# Mutations of a nanobody modelled against Drosophila Diedel

The target was the Drosophila protein Diedel: MLFLSPLPQWLLLWLGLGTLLQQLRPTDGVCCPSRAIAFQLIDREDDCRLYDAKQSQNGICTMSICDDGTAVRGTYCGKGPCNIFGCNCENGCRKGNPLQIFQDYFGDYHIRQLHFV

The starting nanobody, numbered sequentially along its chain, was: QVQLVESGGALVQPGGSLRLSCAASGFDLSLFAVRWYRQAPGKEREWVAGMSASGSYTSYEDSVKGRFTISRDDARNTVYLQMNSLKPEDTAVYYCNVLSAKNYWGQGTQVTVSS

Co-folded model of the target and the binder:
């Protein structure tokens, strides 16, 4: 019968913590997070909330969008349902160049200074 | 082809009601905020009401608050303006507008309030 070497108690704690942290990681699949943007309104009569955005300071609007340039409809940017981490979404992620698409939707007519935050 | 068609404008007496419709075709209206504007003869176009794409936010010009209600029916690709307690100063051509870079407008619908 082979002796098992006694492992230090701190090493066992580190091994257990490492495996627990790996179990808490997102899955190996594709994840579909949102992106945060900021922009300013051109018209005095406009409102950030018309864009489903929040007003931060002095007319600066902020919101989360998906890569297809549209507002997040829930928490994540899948074309269909995702797991609880926002990964392995049915039919993949909503795709595109989000700043270009959002600017094409609203352009210099309504918004300016569009950028990621 | 992208098209917005306003309808429902009519001649009504003061205190009357109308419901305006704005039907969209050629694009998905649910992606955009919608606004109602009006223009009286010889006056500049003025904003009346707006609704966010989600429908969670609505806003109104002060003179129409409590009398006008904007709503949307995304299944029919249509936005409405319910106008109650109409006054002679509400007389105008009413336009819907989609909040987008393409600046889509309809042709307008005439509302006339007179005794």
């Amino acid at each position: 019968m082979l002796f098992l070497s006694p492992l230090p108690q701190w090493l066992l704690l580190w091994l257990g913590l490492g495996t627990l942290l790996q179990q808490l990681r997102p899955t190996d699949g594709v994840c579909c997070p949102s992106r945060a943007i900021a922009f300013q309104l051109i018209d005095r009569e406009d409102d950030c909330r018309l864009y489903d955005a929040k007003q931060s300071q002095n007319g600066i609007c902020t919101m989360s969008i998906c890569d297809d340039g549209t507002a997040v409809r829930g928490t994540y940017c899948g074309k269909g349902p995702c797991n609880i981490f926002g990964c392995n979404c049915e039919n993949g992620c909503r795709k595109g160049n989000p700043l270009q698409i959002f600017q094409d939707y609203f352009g210099d007519y309504h918004i300016r200074q569009l950028h990621f935050v | 082809q992208v098209q917005l068609v306003e309808s429902g404008g009519a001649l009504v007496q003061p205190g009357g009601s109308l419901r305006l419709s704005c039907a969209a075709s050629g694009f998905d209206l649910s992606l955009f905020a919608v606004r109602w504007y009006r223009q009286a003869p010889g006056k500049e176009r003025e904003w009346v009401a707006g609704m966010s794409a989600s429908g969670s936010y609505t806003s109104y010009e002060d003179s129409v608050k409590g009398r006008f209600t904007i709503s949307r029916d995304d299944a029919r690709n249509t936005v409405y303006l319910q106008m109650n307690s109409l006054k002679p100063e509400d007389t105008a051509v009413y336009y819907c507008n989609v909040l987008s870079a393409k600046n889509y407008w309809g042709q307008g619908t005439q509302v006339t309030v007179s005794s």

All structures, and all verdicts on whether a mutation strengthened, weakened or maintained binding, came from computation rather than measurement.

1. Tyr57Leu, in CDR2, was predicted to bind far worse than the starting design, the first incumbent. The tyrosine had packed against target Asp47, Arg49 and Leu50 while hydrogen-bonding to Asp47 and Arg49. The mutant could not be placed reliably, suggesting that this partly charged patch needed the broad ring, its hydroxyl or both.

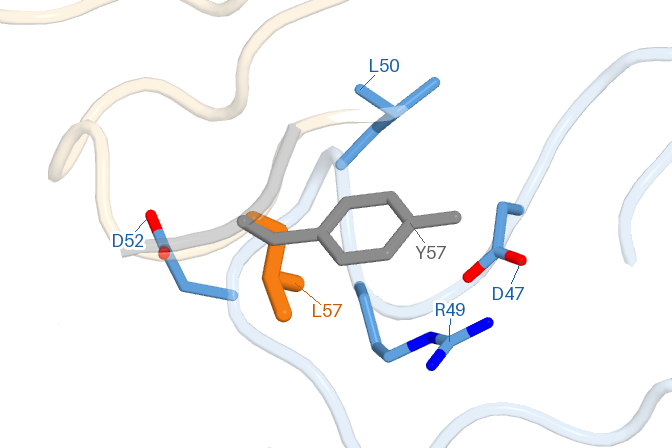
Tyr57Leu overlaid on the earlier pose near target Asp47, Arg49 and Leu50, with the old side chain gray, the new one orange and target residues blue. Only one of the repeated predictions is pictured each time, with dashes for its possible hydrogen bonds; only those that persist from model to model count as bonds in the text.

2. Ala33Asp + Tyr57Leu + Ser100Val also ranked far lower, with no dependable pose. Ala33, in CDR1, had rested on target Leu50, and the backbone of Ser100, in CDR3, had bonded to target His110. Since Tyr57Leu alone caused a large predicted loss, the other mutations could not be judged.

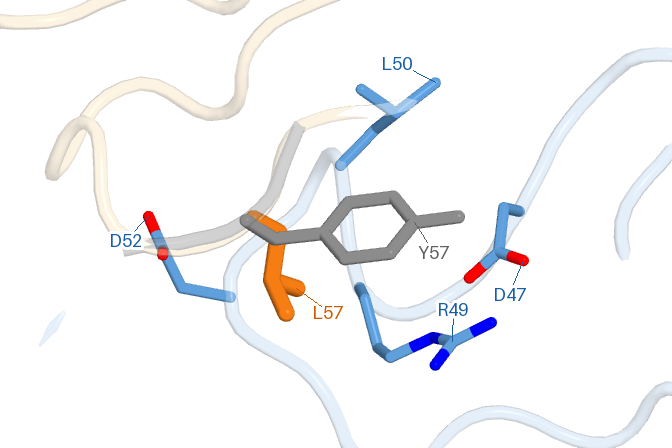
Tyr57Leu superimposed on the earlier pose beside target Asp47, Arg49 and Leu50.

3. Arg35Leu + Leu99Val + Asn103Gly was predicted to impair binding, and its placement was uncertain. Arg35, in CDR1, had only grazed the target. In CDR3, Leu99 had packed against target Tyr51, Phe106 and His110, and Asn103 against Tyr109. Valine may have been too short for that aromatic cluster, but its effect was not isolated.

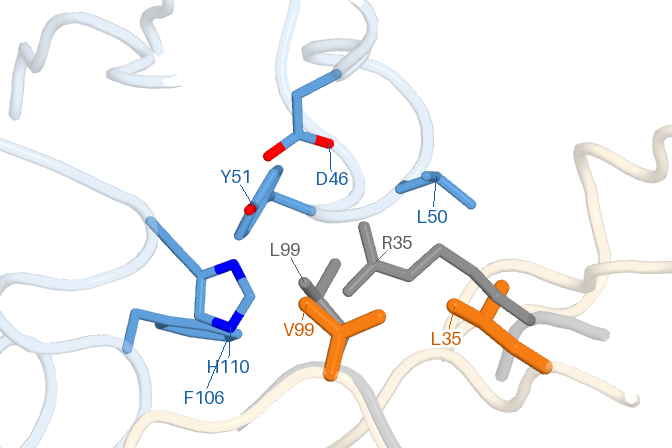
Leu99Val and Arg35Leu with target Asp46, Leu50, Tyr51, Phe106 and His110.

4. Tyr57His + Leu99Tyr brought a large predicted loss and left no trustworthy model of the complex. Histidine offered a ring without tyrosine's reach toward target Asp47 and Arg49, while tyrosine at binder position 99 may have crowded the aromatic cluster. Either could have been responsible.

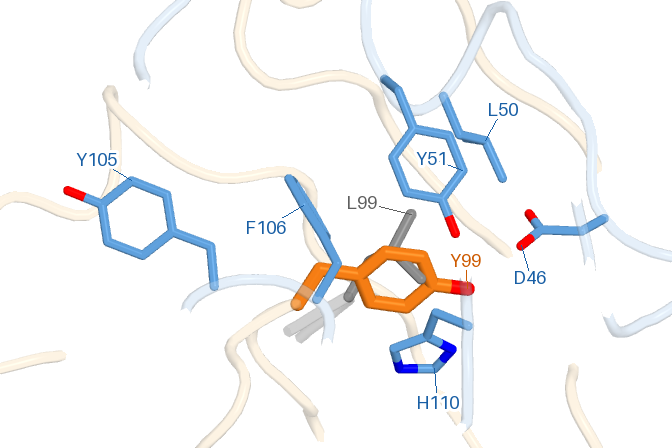
Leu99Tyr among target Leu50, Tyr51, Phe106 and His110.

5. Gly50Asp, in CDR2, was predicted to improve binding and became the incumbent. Glycine had scarcely reached target Leu50, whereas aspartate packed against it. Binder Leu31 and Phe32 gained packing on target Tyr105 and Phe106, respectively, and binder Arg35 formed a salt bridge with Asp46, although Tyr57 lost its hydrogen bond to Asp47. As leucine offers no partner for a charge, the benefit plausibly came from filling space and settling the wider interface.

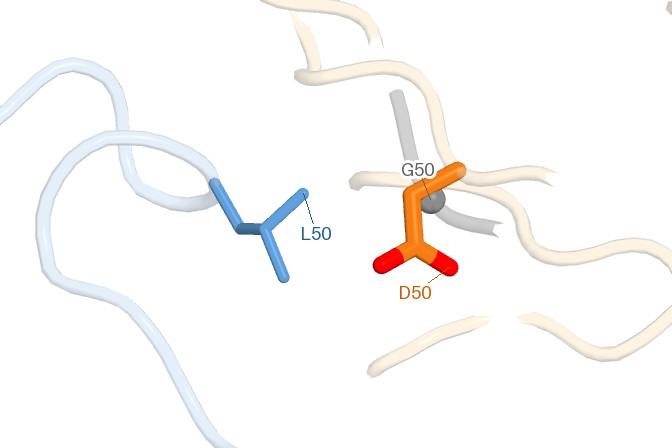
Gly50Asp beside target Leu50.

6. Arg35Asn left predicted affinity about the same, and the incumbent was retained. The shorter, neutral asparagine gave up the salt bridge to target Asp46 and made no stable contact, while binder Tyr57 recovered its hydrogen bond to Asp47. The bridge therefore appeared dispensable, or readily compensated.

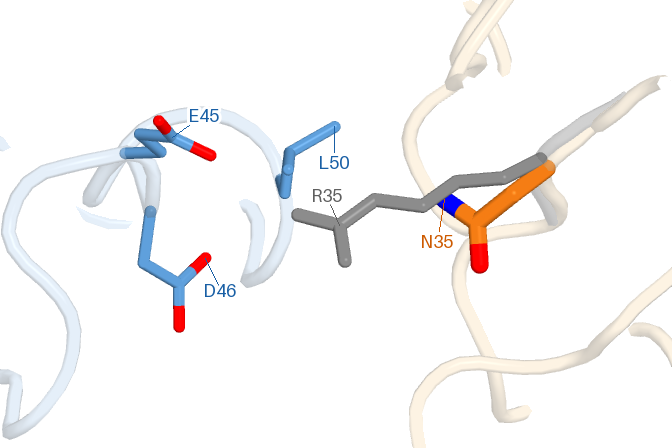
Arg35Asn near target Glu45, Asp46 and Leu50.

7. Ala33Gly + Ala53Arg + Ala101Ser ranked lower. In CDR2, Arg53 added a salt bridge to target Asp52, packing on Tyr51 and bonds to the backbone of Leu50 and Gly69. In CDR3, Ser101 kept alanine's backbone bond to target Tyr105 and added a bond to the Asp104 backbone. However, Gly33 nearly lost touch with target Leu50, and binder Tyr57 and Leu99 stopped packing on Asp47 and Tyr51, respectively. The lost packing may have outweighed the new polar contacts.

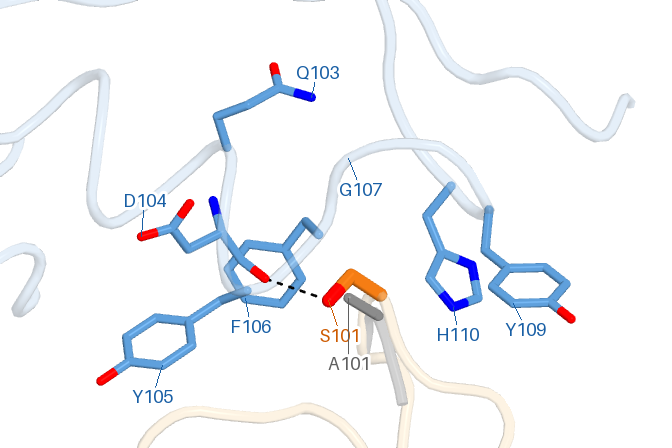
Ala101Ser beside target Asp104, Tyr105 and Phe106.

8. Arg35Glu + Ser52Tyr + Ser100Thr was predicted to bind far worse, and no convincing pose emerged. Glutamate put a negative charge where arginine had paired with target Asp46. Tyrosine replaced a small CDR2 serine that had packed on target Leu50 and hydrogen-bonded to Asp52. Repulsion and crowding were both plausible, but could not be separated from each other or from Ser100Thr.

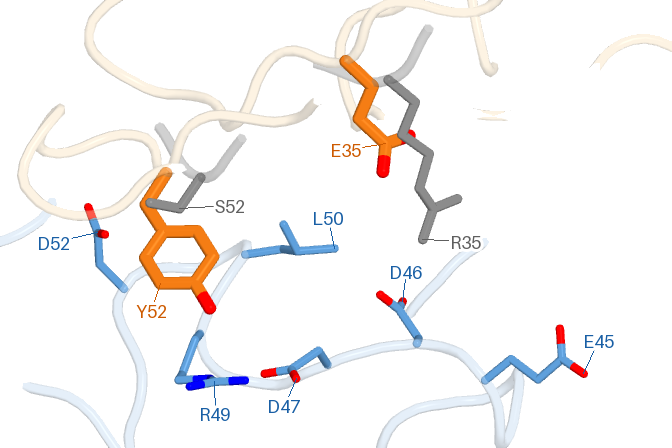
Ser52Tyr and Arg35Glu with target Asp46, Leu50 and Asp52.

9. Leu99Phe lowered predicted affinity. In the incumbent, this leucine packed against target Leu50, Tyr51 and His110; phenylalanine kept those partners and also reached Asp46. The contacts alone did not explain the loss, though a rigid ring may have fitted less comfortably than a branched aliphatic chain.

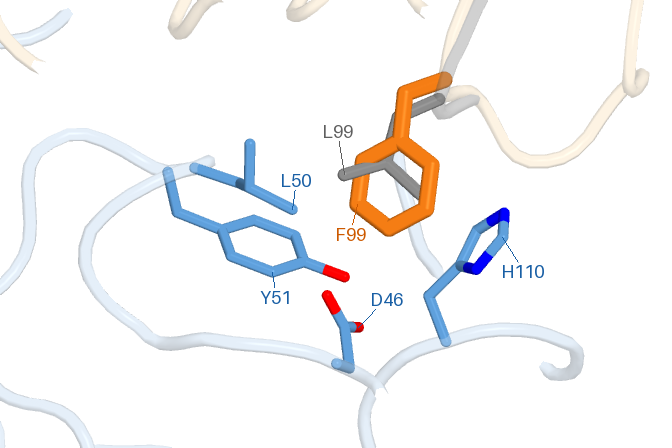
Leu99Phe among target Asp46, Leu50, Tyr51 and His110.

10. Ser54Gly + Ala101Val was predicted to impair binding. Ser54, in CDR2, had hydrogen-bonded to target Asp52 through backbone and side chain, and glycine preserved neither interaction. Val101 kept the backbone bond to target Tyr105 and extended its packing to Asp104 and Tyr105, but binder Leu31 lost its packing on Tyr105. Releasing Asp52 was a likely cost, although valine's bulk may have contributed.

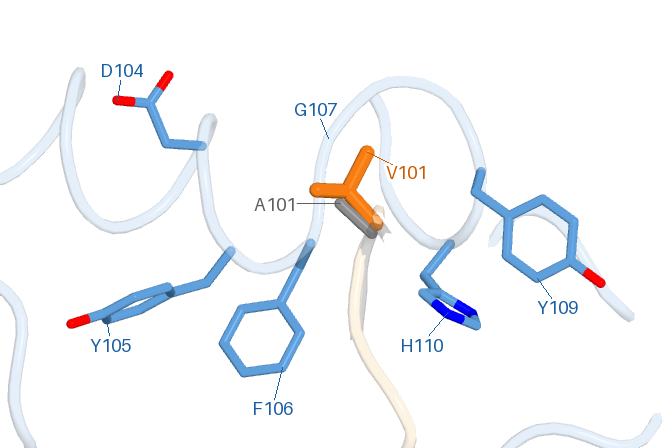
Ala101Val beside target Asp104, Tyr105 and Phe106.

11. Ser52Asp + Ser100Tyr + Ala101Gly ranked below the incumbent. The new aspartate lay close to the target's own Asp52, and binder Ser54 lost its hydrogen bonds to that residue, consistent with repulsion. Gly101 took over the backbone bond to target His110 but gave up packing on Phe106. Tyr100 packed on target Tyr105 as binder Leu31 left it, and binder Lys102 reached Tyr109, evidently without making up the difference.

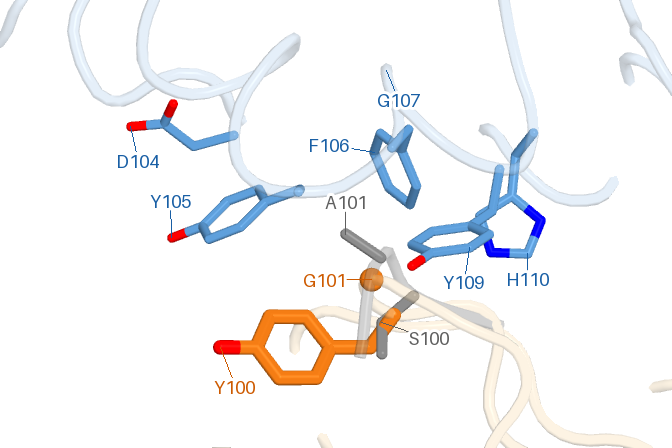
Ala101Gly and Ser100Tyr with target Tyr105, Phe106 and His110.

12. Leu31Ile + Ser54Asn gave a predicted gain and replaced the incumbent. In CDR1, isoleucine packed on target Thr70 and Tyr105 just as leucine had. Asparagine kept serine's hydrogen bonds to target Asp52 and also packed against it. Binder Ala53 gained backbone bonds to target Leu50 and Asp52, while Ser52 lost its hydrogen bond to Asp52. These shifts pointed to a better-seated CDR2, though neither mutation was tested alone.

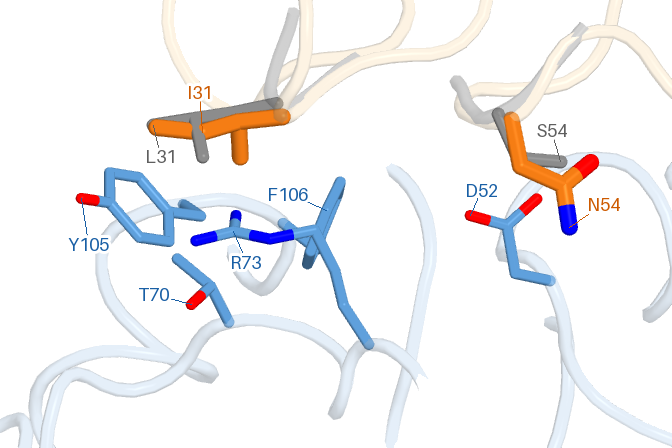
Leu31Ile and Ser54Asn with target Asp52, Thr70 and Tyr105.

13. Ser100Lys made no appreciable difference to predicted binding and was not carried forward. This position bonded to target His110 through its backbone, which lysine supplied as well as serine. Binder Tyr57 regained a hydrogen bond to target Arg49, without evident benefit.

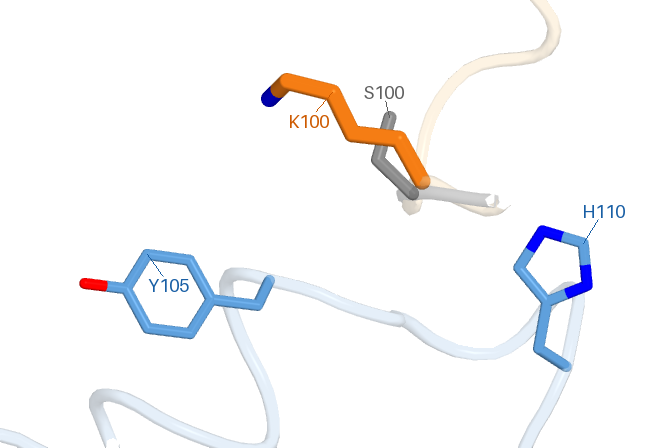
Ser100Lys near target Tyr105 and His110.

14. For Ile31Gly + Ala53Lys + Asn54Leu, predicted affinity was far lower and the pose was unresolved. Glycine removed the side chain that had packed on target Thr70 and Tyr105, leucine's side chain could not hydrogen-bond to Asp52, and lysine added bulk where alanine had bound through its backbone. Any of these could have unseated the binder.

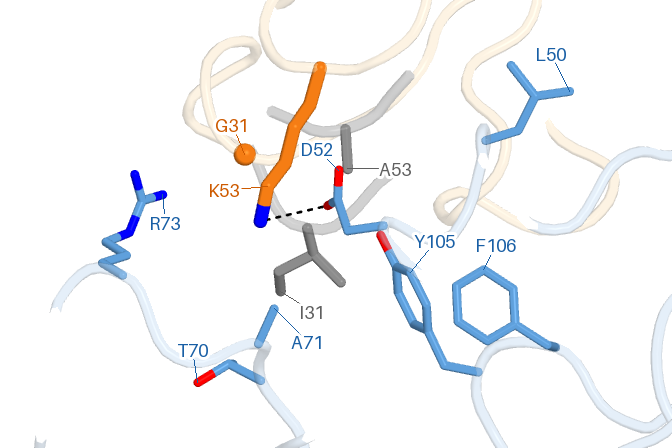
Ala53Lys and Ile31Gly with target Leu50, Asp52, Thr70 and Tyr105.

15. Asn103Gly ranked level with the incumbent, which stayed in place. By this stage the asparagine only brushed target Tyr109, so glycine had little contact to lose. Binder Tyr57 again picked up its hydrogen bond to target Arg49.

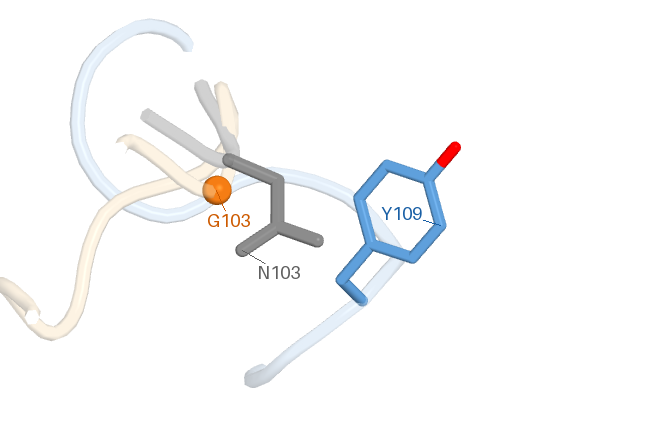
Asn103Gly near target Tyr109.

16. Asn54Val + Ala101Ser was predicted to bind worse. Valine kept the backbone bond to target Asp52 and packed on Asp52 and Arg73, but lacked asparagine's side-chain hydrogen bond. Ser101 added bonds to the target backbone at Asp104 and Tyr105, and binder Ser30 and Ser52 bonded to Arg73 and Asp52, respectively. Meanwhile, binder Ile31 lost packing on Thr70, Tyr57 lost packing on Asp47, and Ala53 lost its backbone bond to Leu50. As in mutant 7, new polar contacts seemed insufficient to offset a looser fit.

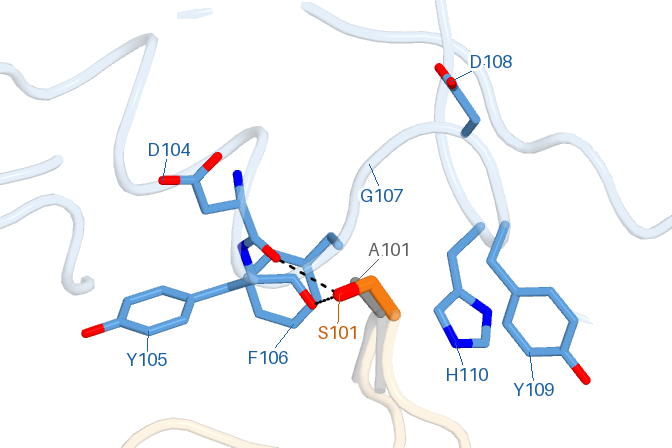
Ala101Ser with target Asp104, Tyr105 and Phe106.

17. Leu99Ile + Ser100Arg + Lys102Asp, all in CDR3, ranked higher and became the incumbent. Isoleucine retained the packing on target Leu50, Tyr51 and His110, and arginine the backbone bond to His110. Neither residue at binder position 102 held a steady contact. Binder Tyr57 regained its bond to target Arg49, but that had also happened in mutants 13 and 15 without benefit. The contacts thus left the predicted gain unexplained.

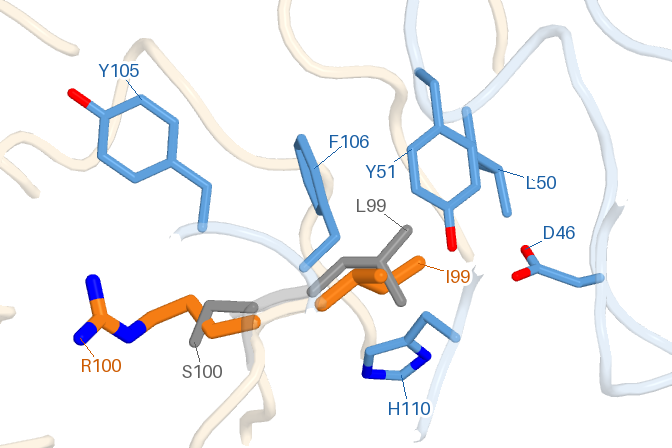
Leu99Ile and Ser100Arg with target Leu50, Tyr51 and His110.

18. Ser52Asn + Arg100Ile produced a predicted loss. Asparagine still packed on target Leu50 and added a hydrogen bond to Asp52, but binder Asn54 lost its bonds to Asp52 and Ala53 its backbone bond to Leu50. Ile100 preserved the backbone bond to target His110, and Ile99 gained packing on Phe106. The larger residue at position 52 may have displaced its CDR2 neighbours, although a cost from removing Arg100 could not be excluded.

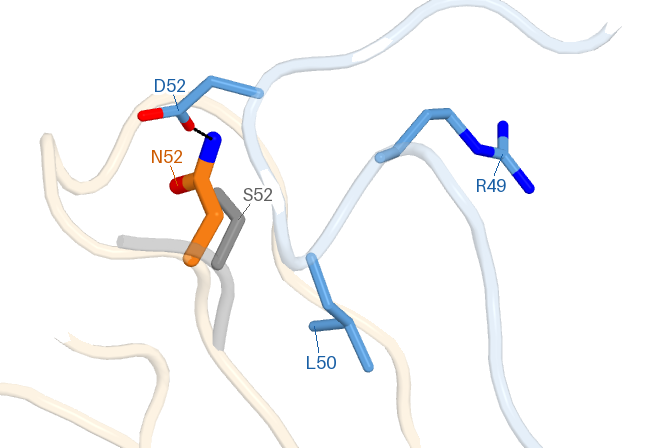
Ser52Asn beside target Arg49, Leu50 and Asp52.

The best design was mutant 17, carrying Leu31Ile + Gly50Asp + Ser54Asn + Leu99Ile + Ser100Arg + Lys102Asp. It was predicted to bind far better than the starting nanobody, and its interface was modelled with confidence.

Its sequence was: QVQLVESGGALVQPGGSLRLSCAASGFDLSIFAVRWYRQAPGKEREWVADMSANGSYTSYEDSVKGRFTISRDDARNTVYLQMNSLKPEDTAVYYCNVIRADNYWGQGTQVTVSS

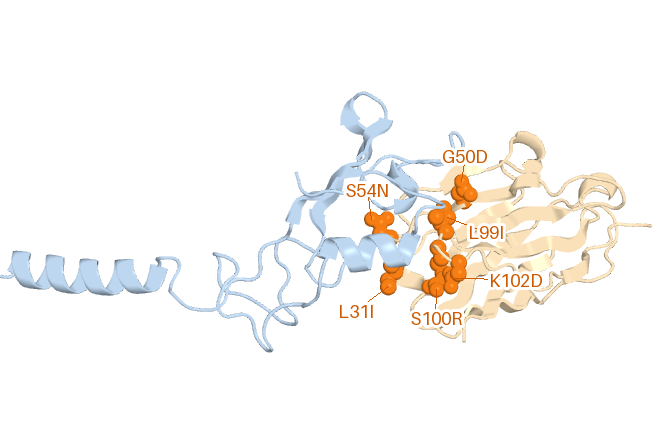
The whole final complex, with the target pale blue, the binder pale orange and the side chains that differ from the start as orange spheres.

The predictions favored a binder that enclosed target Leu50, here with Ala33, Asp50, Ser52, Tyr57 and Ile99. Single mutations supported tyrosine over leucine at binder position 57, against target Asp47 and Arg49; aspartate over glycine at 50; and an aliphatic chain over phenylalanine at 99, against target Tyr51 and His110. Combined mutations suggested, less firmly, a small serine at binder position 52 and a hydrogen-bond donor such as asparagine at 54, facing target Asp52.

Target Tyr105 and Phe106 were covered by hydrophobic Ile31 and Phe32, and by Ala101, whose backbone bonded to Tyr105. Every mutant that replaced this alanine ranked lower, though always with other changes present. Binder position 100 bound target His110 through its backbone and accepted serine, lysine or arginine, while the Arg35 salt bridge and the Asn103 side chain appeared optional. The predictions argued against acidic residues facing target Asp46 or Asp52, aromatic bulk at binder positions 52 and 99, and exchanging close packing or the CDR2 hydrogen bonds for new contacts elsewhere.